Recognition of a PadR family regulator by a helical minibinder

A tyrosine stands out at the site studied here, on a target helix that also presents an isoleucine, a lysine and a phenylalanine. The target is a PadR family transcriptional regulator from Cyanophyceae, or possibly one domain of it, and the binder has 76 residues. All structures and binding outcomes below are computed, and none is measured.

Target sequence: MAISHAILAALLECSCSGYDLSKRFAGSVGFFWHATQQQIYRELSKLEEQGYAIAEVIHQEGRPDKKVLSITETGKDFLRDWIKEPLEVSPLKDELLVKMFAGELVAKATIIKELENHRSQHKITLNTYLAIKNKFFPEPNTLPLIEKYRYLTLQKGISHETEWLSWCENAIAFLQEA

Starting binder: NRRRRRRRRIRREMERLREIKEFLKMMLLLIIIMLNSSDLSPKERKDLIEEIIDIMDEIDDVEEQIGELEEMEKAQ

Computed backbone of the complex, before any changes:
Amino acid sequence: MAISHAILAALLECSCSGYDLSKRFAGSVGFFWHATQQQIYRELSKLEEQGYAIAEVIHQEGRPDKKVLSITETGKDFLRDWIKEPLEVSPLKDELLVKMFAGELVAKATIIKELENHRSQHKITLNTYLAIKNKFFPEPNTLPLIEKYRYLTLQKGISHETEWLSWCENAIAFLQEA
Amino acid sequence: NRRRRRRRRIRREMERLREIKEFLKMMLLLIIIMLNSSDLSPKERKDLIEEIIDIMDEIDDVEEQIGELEEMEKAQ
Repeated sequence: MAISHAILAALLECSCSGYDLSKRFAGSVGFFWHATQQQIYRELSKLEEQGYAIAEVIHQEGRPDKKVLSITETGKDFLRDWIKEPLEVSPLKDELLVKMFAGELVAKATIIKELENHRSQHKITLNTYLAIKNKFFPEPNTLPLIEKYRYLTLQKGISHETEWLSWCENAIAFLQEA
Repeated sequence: NRRRRRRRRIRREMERLREIKEFLKMMLLLIIIMLNSSDLSPKERKDLIEEIIDIMDEIDDVEEQIGELEEMEKAQ
């Protein structure tokens, strides 16, 4: 069910080639839903069968036929109803915190090294998000509402990674002073 | 005429490239949602970050092609 919502959300913004959309969407979405490309293709077919998406086959001279997918008005209604459903706050799960809670069982240097590894990973992710912000959202306060929603998705990620870096740096400094 | 047909082809190709760019931008945002919403292994997380970098490079290539076509259209 959640994978169908992501597919329909992507189709809101563009009618995409079935080949290009399926290939890139399956690769990226497969990590999120632990799904194969075959499972992604089945979900696309199911959305078409349900009337939430519609496909058009376009003949191209000297190329394979192109399948273009679009969201339907019924698909928009389905997505609209889902958006209106209240959502509870997701639980926080973090194995690093459990390791730290039991950290007396190992040398302090082991915990600090793990924190340094996390800091490095979060810094790479943050710099990647900032590159996207600088390219597409340099003046977010001036954006039309639809782009503000897109920006909020990115901004949430930037805030998350920034807080992780701050926490890692403070924790390392705190432990090194001990 | 020949000049009008060439200009129409250039504009059609530019429109196609702009659609690809918008699709790639949407893919970036979906990957960011996945990075912030899933239980991901370290390998999966690394692969998604690398995919963002690849998509950003692809967008740069598309923008360069649009710029070249814009210069061709102005030369008419």

Initially, the binder's first helix lays nonpolar side chains against that tyrosine, Tyr129, and against target residues including Leu21, Arg150 and Leu154. Its second helix covers target Ile132 and Phe136 and forms salt bridges with target Lys135. Each candidate is made from the running best and compared with it.

1. Incorporating F23L, L29M and D47S is predicted to leave affinity about the same. The smaller binder Leu23 keeps target Arg24 but gives up Cys16 and Leu21. Binder Met29 adds target Phe137, while position 47 leaves target Phe31. Gains and losses may cancel, and the starting design stays.

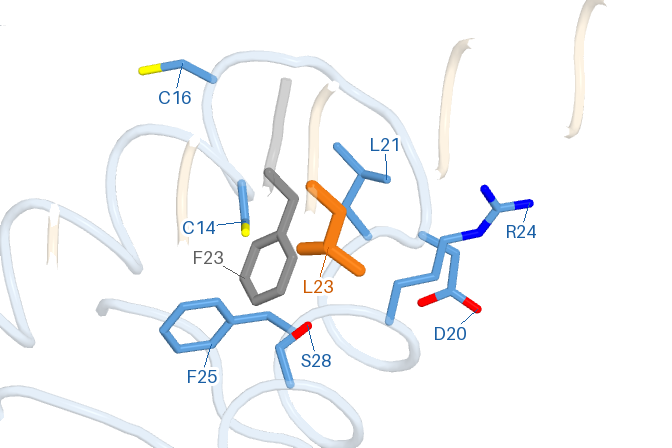
F23L, with the old side chain gray, the new one orange, and target residues including Cys16, Leu21 and Arg24 blue. Throughout, dashed lines are the polar contacts of just the one model drawn; only those that persist from model to model count as bonds in the text.

2. For E22D, K25M and E63Y, the predicted change in binding is a decrease. Binder Met25 and Tyr63 both rest on target Phe136, but the salt bridges to target Glu147 and Lys135 disappear. Position 22 had little contact to lose, so the missing charge pairs are the likelier cause.

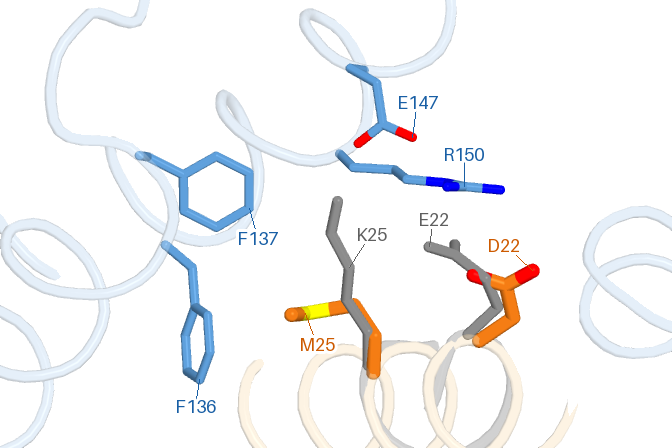
K25M and E22D near target Phe136, Glu147 and Arg150.

3. The L28S, L29N and N36A variant is expected to lose much of its affinity. Binder Leu28 and Leu29 previously lay against target Ile132 and Arg150. The variant cannot be placed reliably on the target, so its contacts are unknown, but small polar replacements plausibly spoil a nonpolar binding face.

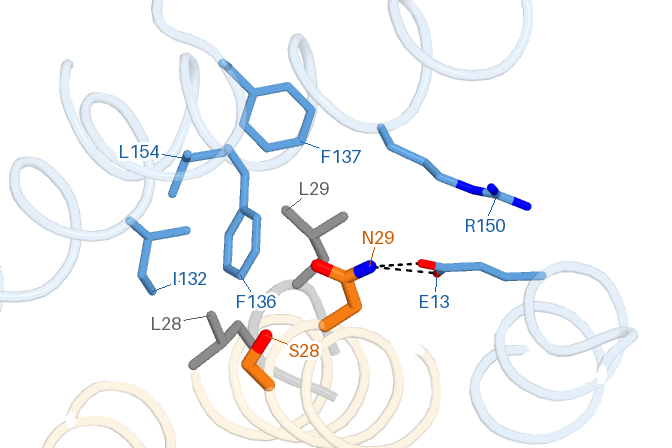
L29N and L28S with target Ile132, Phe136 and Arg150.

4. Incorporating R16D, K25R and I32V is predicted to boost affinity. Binder Asp16 pairs with target Arg63, where arginine had no lasting contact. Binder Arg25 keeps the bridge to target Glu147 and adds one to Glu13, while binder Val32 still meets target Tyr129 and Leu154. Better charge pairing may be responsible, although no mutation is tested alone. All three enter the running best.

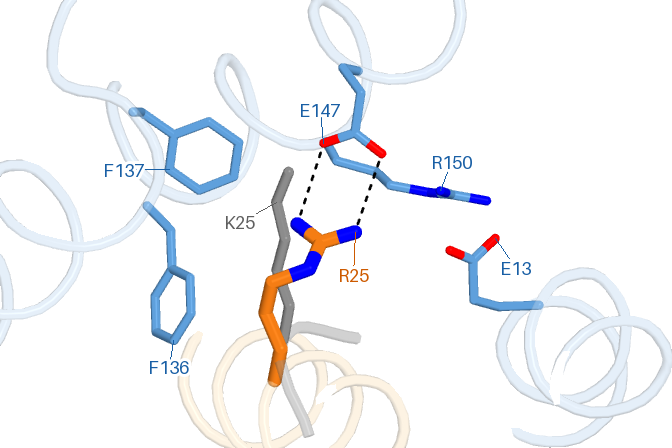
K25R among target Glu13, Phe136, Glu147 and Arg150.

5. For F23L alone, the computed change in binding is negligible. Leucine retains target Leu21 but not the ring's contacts with target Cys14, Arg24 and Phe25. Binder Met27 now reaches target Arg24, perhaps compensating. The running best keeps phenylalanine.

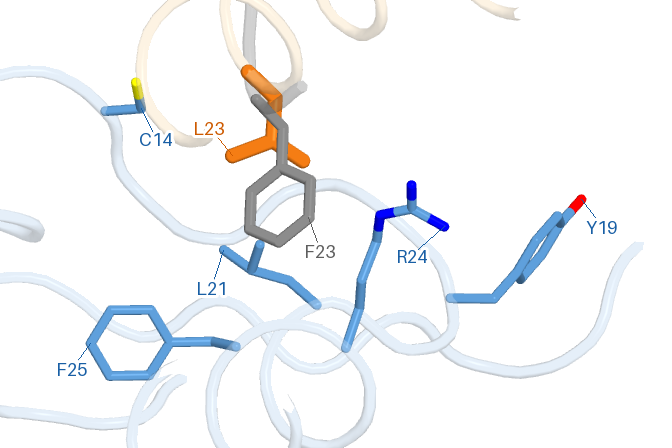
F23L beside target Cys14, Leu21, Arg24 and Phe25.

6. The N36Q variant is predicted to gain affinity. Binder Asn36 hydrogen-bonds to target Tyr129, whereas glutamine bonds to the backbone of target Thr153 and Gly157 and lies against that glycine. Its extra methylene probably carries the amide to main chain left accessible by glycine's lack of a side chain. N36Q joins the running best.

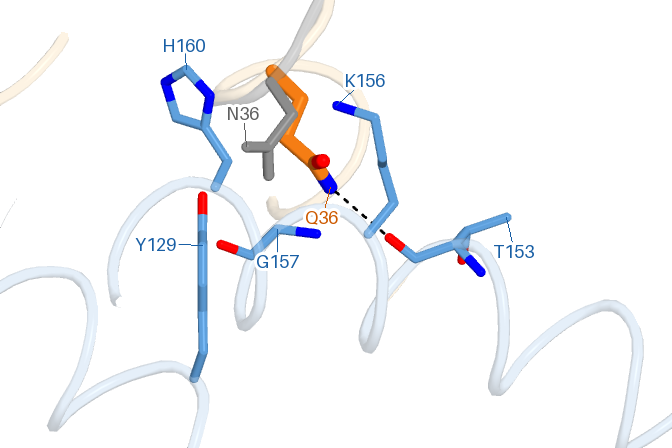
N36Q with target Tyr129, Thr153 and Gly157.

7. Incorporating D47K is not expected to alter affinity appreciably. Binder Asp47 now has no persistent partner, and lysine only grazes target Phe31, which may be why reversing the charge matters so little.

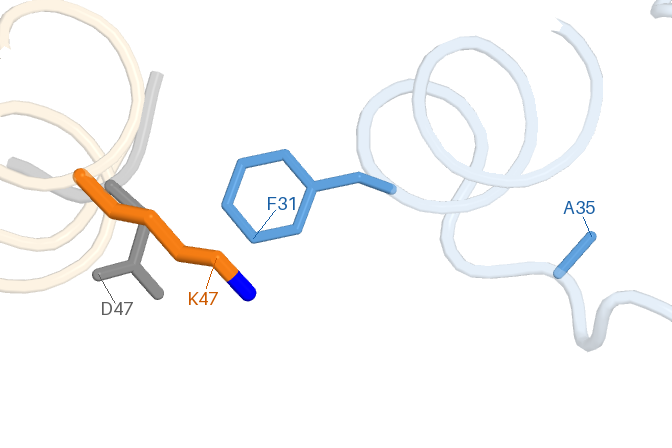
D47K near target Phe31 and Ala35.

8. For E22N, L35F and I52Q, the modelled change in binding is a large decrease. Binder position 35 trades target Tyr129 for Thr125, and binder Gln52 keeps target Thr128 but loses Ile132. Binder Asn22 merely brushes target Cys14. Excess bulk at 35, polarity at 52, or both may disrupt the nonpolar fit.

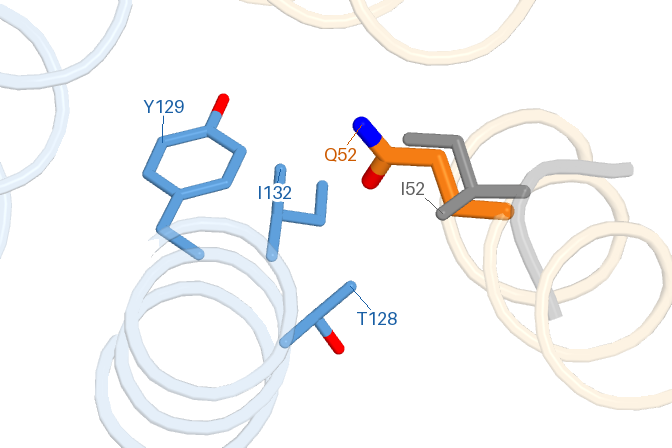
I52Q beside target Thr128, Tyr129 and Ile132.

9. The K21I, E22K and M56L variant is predicted to roughly match the affinity of the running best. Binder position 21 stays free, and removing binder Glu22 from beside target Glu13 brings no evident net benefit. Binder Leu56 gives up target Ala131 and Lys135 but holds Ile132, which may suffice.

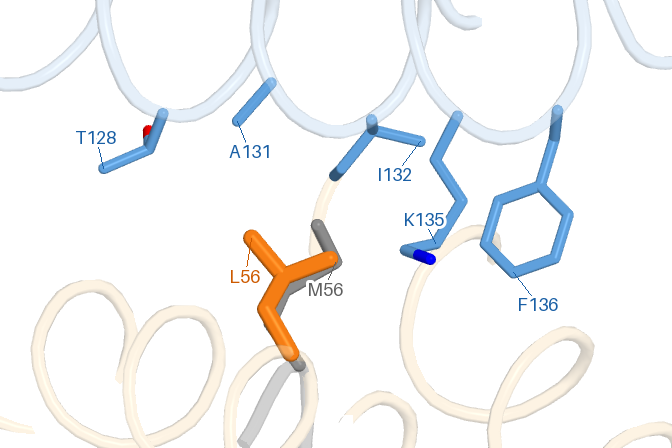
M56L with target Ala131, Ile132 and Lys135.

10. Incorporating E19A, E22F and I33T is predicted to reduce affinity. Binder Ala19 and Phe22 only skim the target around Ser17, while binder Thr33 loses most of isoleucine's contact with target Thr153. That looser packing is a plausible cause, though the three effects cannot be separated.

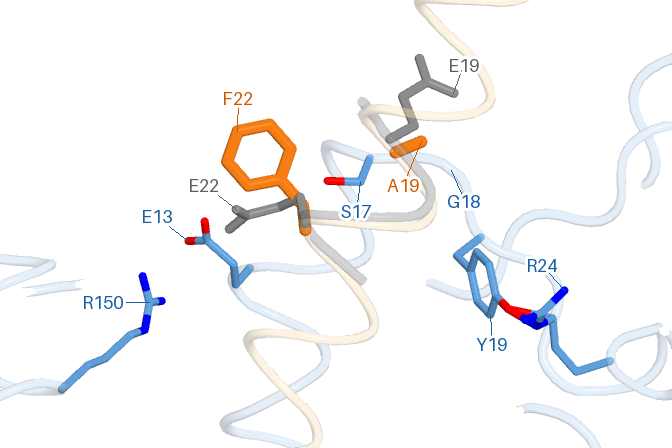
E19A and E22F near target Glu13, Ser17 and Tyr19.

11. For M34V, the predicted change in binding is essentially none. Valine settles against target Phe32, where the running best's methionine has no lasting contact. An added contact evidently need not improve a design.

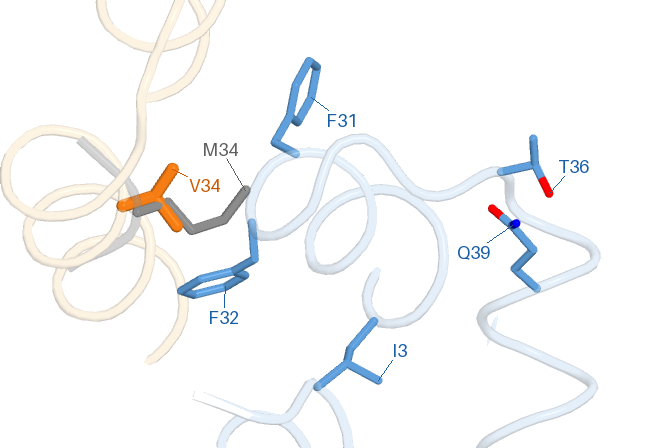
M34V beside target Phe31 and Phe32.

12. The E19D, I55L and M56L variant is expected to keep about the same affinity. Binder position 19 remains marginal, and position 55 has no regular partner before or after. Binder Leu56 again retains target Ile132, supporting the inference that leucine can stand in for methionine here.

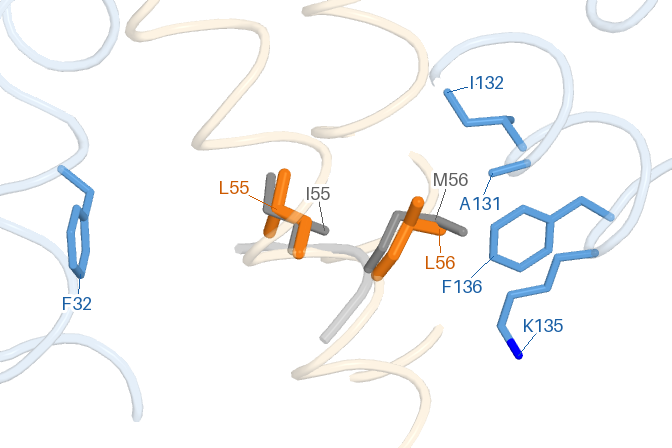
M56L and I55L with target Phe32, Ile132 and Lys135.

13. Incorporating E19D, L24I and L35P is predicted to reduce affinity sharply. Binder Asp19 gains a bridge to target Lys66, and binder Ile24 meets target Leu21. However, the binder shifts, its position 35 leaves target Tyr129, and its Gln36 loses the bond to target Thr153. Proline, which lacks the backbone hydrogen a helix needs, is the likeliest cause.

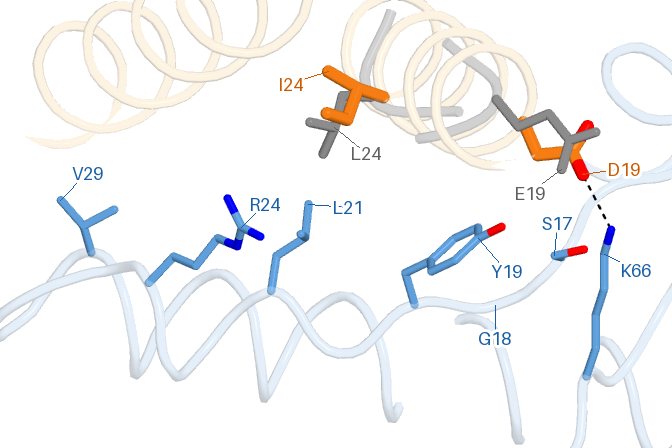
E19D and L24I near target Tyr19, Leu21 and Lys66.

14. For F23D, Q36T and I49N, the computed change in binding is a steep decrease. Binder Asp23 loses the ring's packing against target Arg24, and binder Thr36 bonds to target Tyr129 instead of the backbone. Binder Asn49 turns slight contacts into hydrogen bonds with target Thr125 and Thr128, but the whole binder sits differently. The new polar contacts may not repay the cost of shedding water.

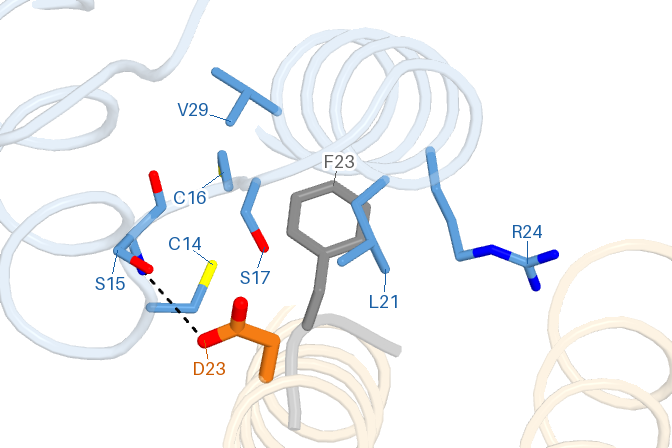
F23D among target Cys14, Ser15, Leu21 and Arg24.

15. The R12E variant is predicted to retain similar affinity. Binder Arg12 lies against target Arg63 despite their like charges, while glutamate finds no stable partner. Relief of repulsion may offset the lost packing.

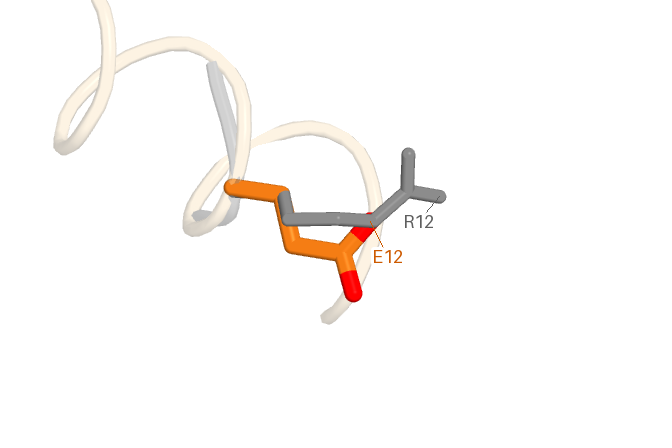
R12E, with the old binder laid onto the new pose and no target residue close enough to draw.

16. Incorporating R12E, I20K and M34V is expected to leave affinity much as it is. Binder Glu12 scarcely reaches target Arg63, binder position 20 remains unengaged, and binder Val34 again meets target Phe32. This agrees with the separate results for R12E and M34V.

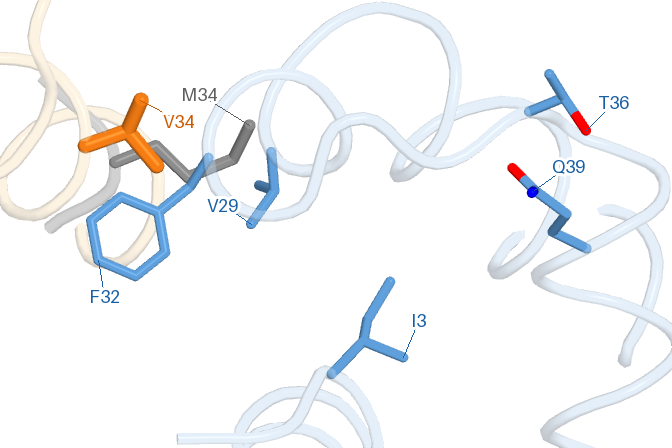
M34V with target Val29, Phe32 and Thr36.

17. For R12N, the predicted change in binding is negligible. Asparagine preserves contact with target Arg63 without arginine's like charge, suggesting that this repulsion costs little. The running best keeps Arg12.

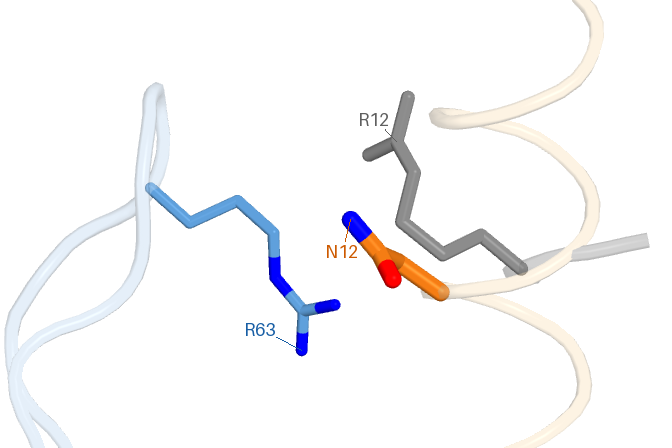
R12N beside target Arg63.

The overall best is candidate 6, which carries R16D, K25R, I32V and N36Q. It is predicted to bind far better than the starting design, through a confidently modelled interface.

Final binder: NRRRRRRRRIRREMEDLREIKEFLRMMLLLIVIMLQSSDLSPKERKDLIEEIIDIMDEIDDVEEQIGELEEMEKAQ

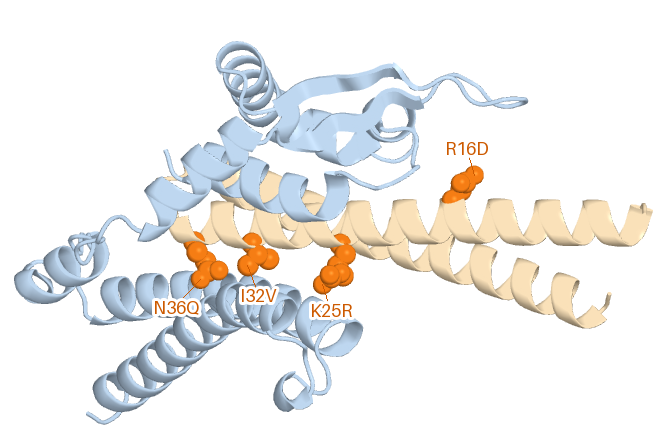
The final complex, with the target pale blue, the binder pale orange, and the R16D, K25R, I32V and N36Q side chains as orange spheres.

The predictions favor a binder with an aliphatic face spread across two helices. Its Val32 and Leu35 meet target Tyr129, its Leu29 and Ile33 cover target Arg150 and Thr153, and its Leu28, Ile52, Met56 and Ile59 cover target Ile132 and Phe136. Binder position 23, near target Leu21, accepts phenylalanine or leucine, and position 56 also appears to tolerate leucine.

Around this face, the clearest preference is for glutamine at binder position 36, reaching the target backbone at Thr153 and Gly157. Grouped mutations also support complementary charges: binder Asp16 opposite target Arg63, a basic residue at 25 opposite target Glu147, and binder Glu63, alongside Asp60, opposite target Lys135. The substitutions tried at binder positions 12, 34 and 47 make little difference.

The changes to avoid, all inferred from combined mutations, are polar residues at binder positions 23, 28, 29, 33 and 52, proline or a bulky ring at 35, and loss of charge at 25 and 63. In these predictions, contacts gained elsewhere do not make up for a disturbed nonpolar face.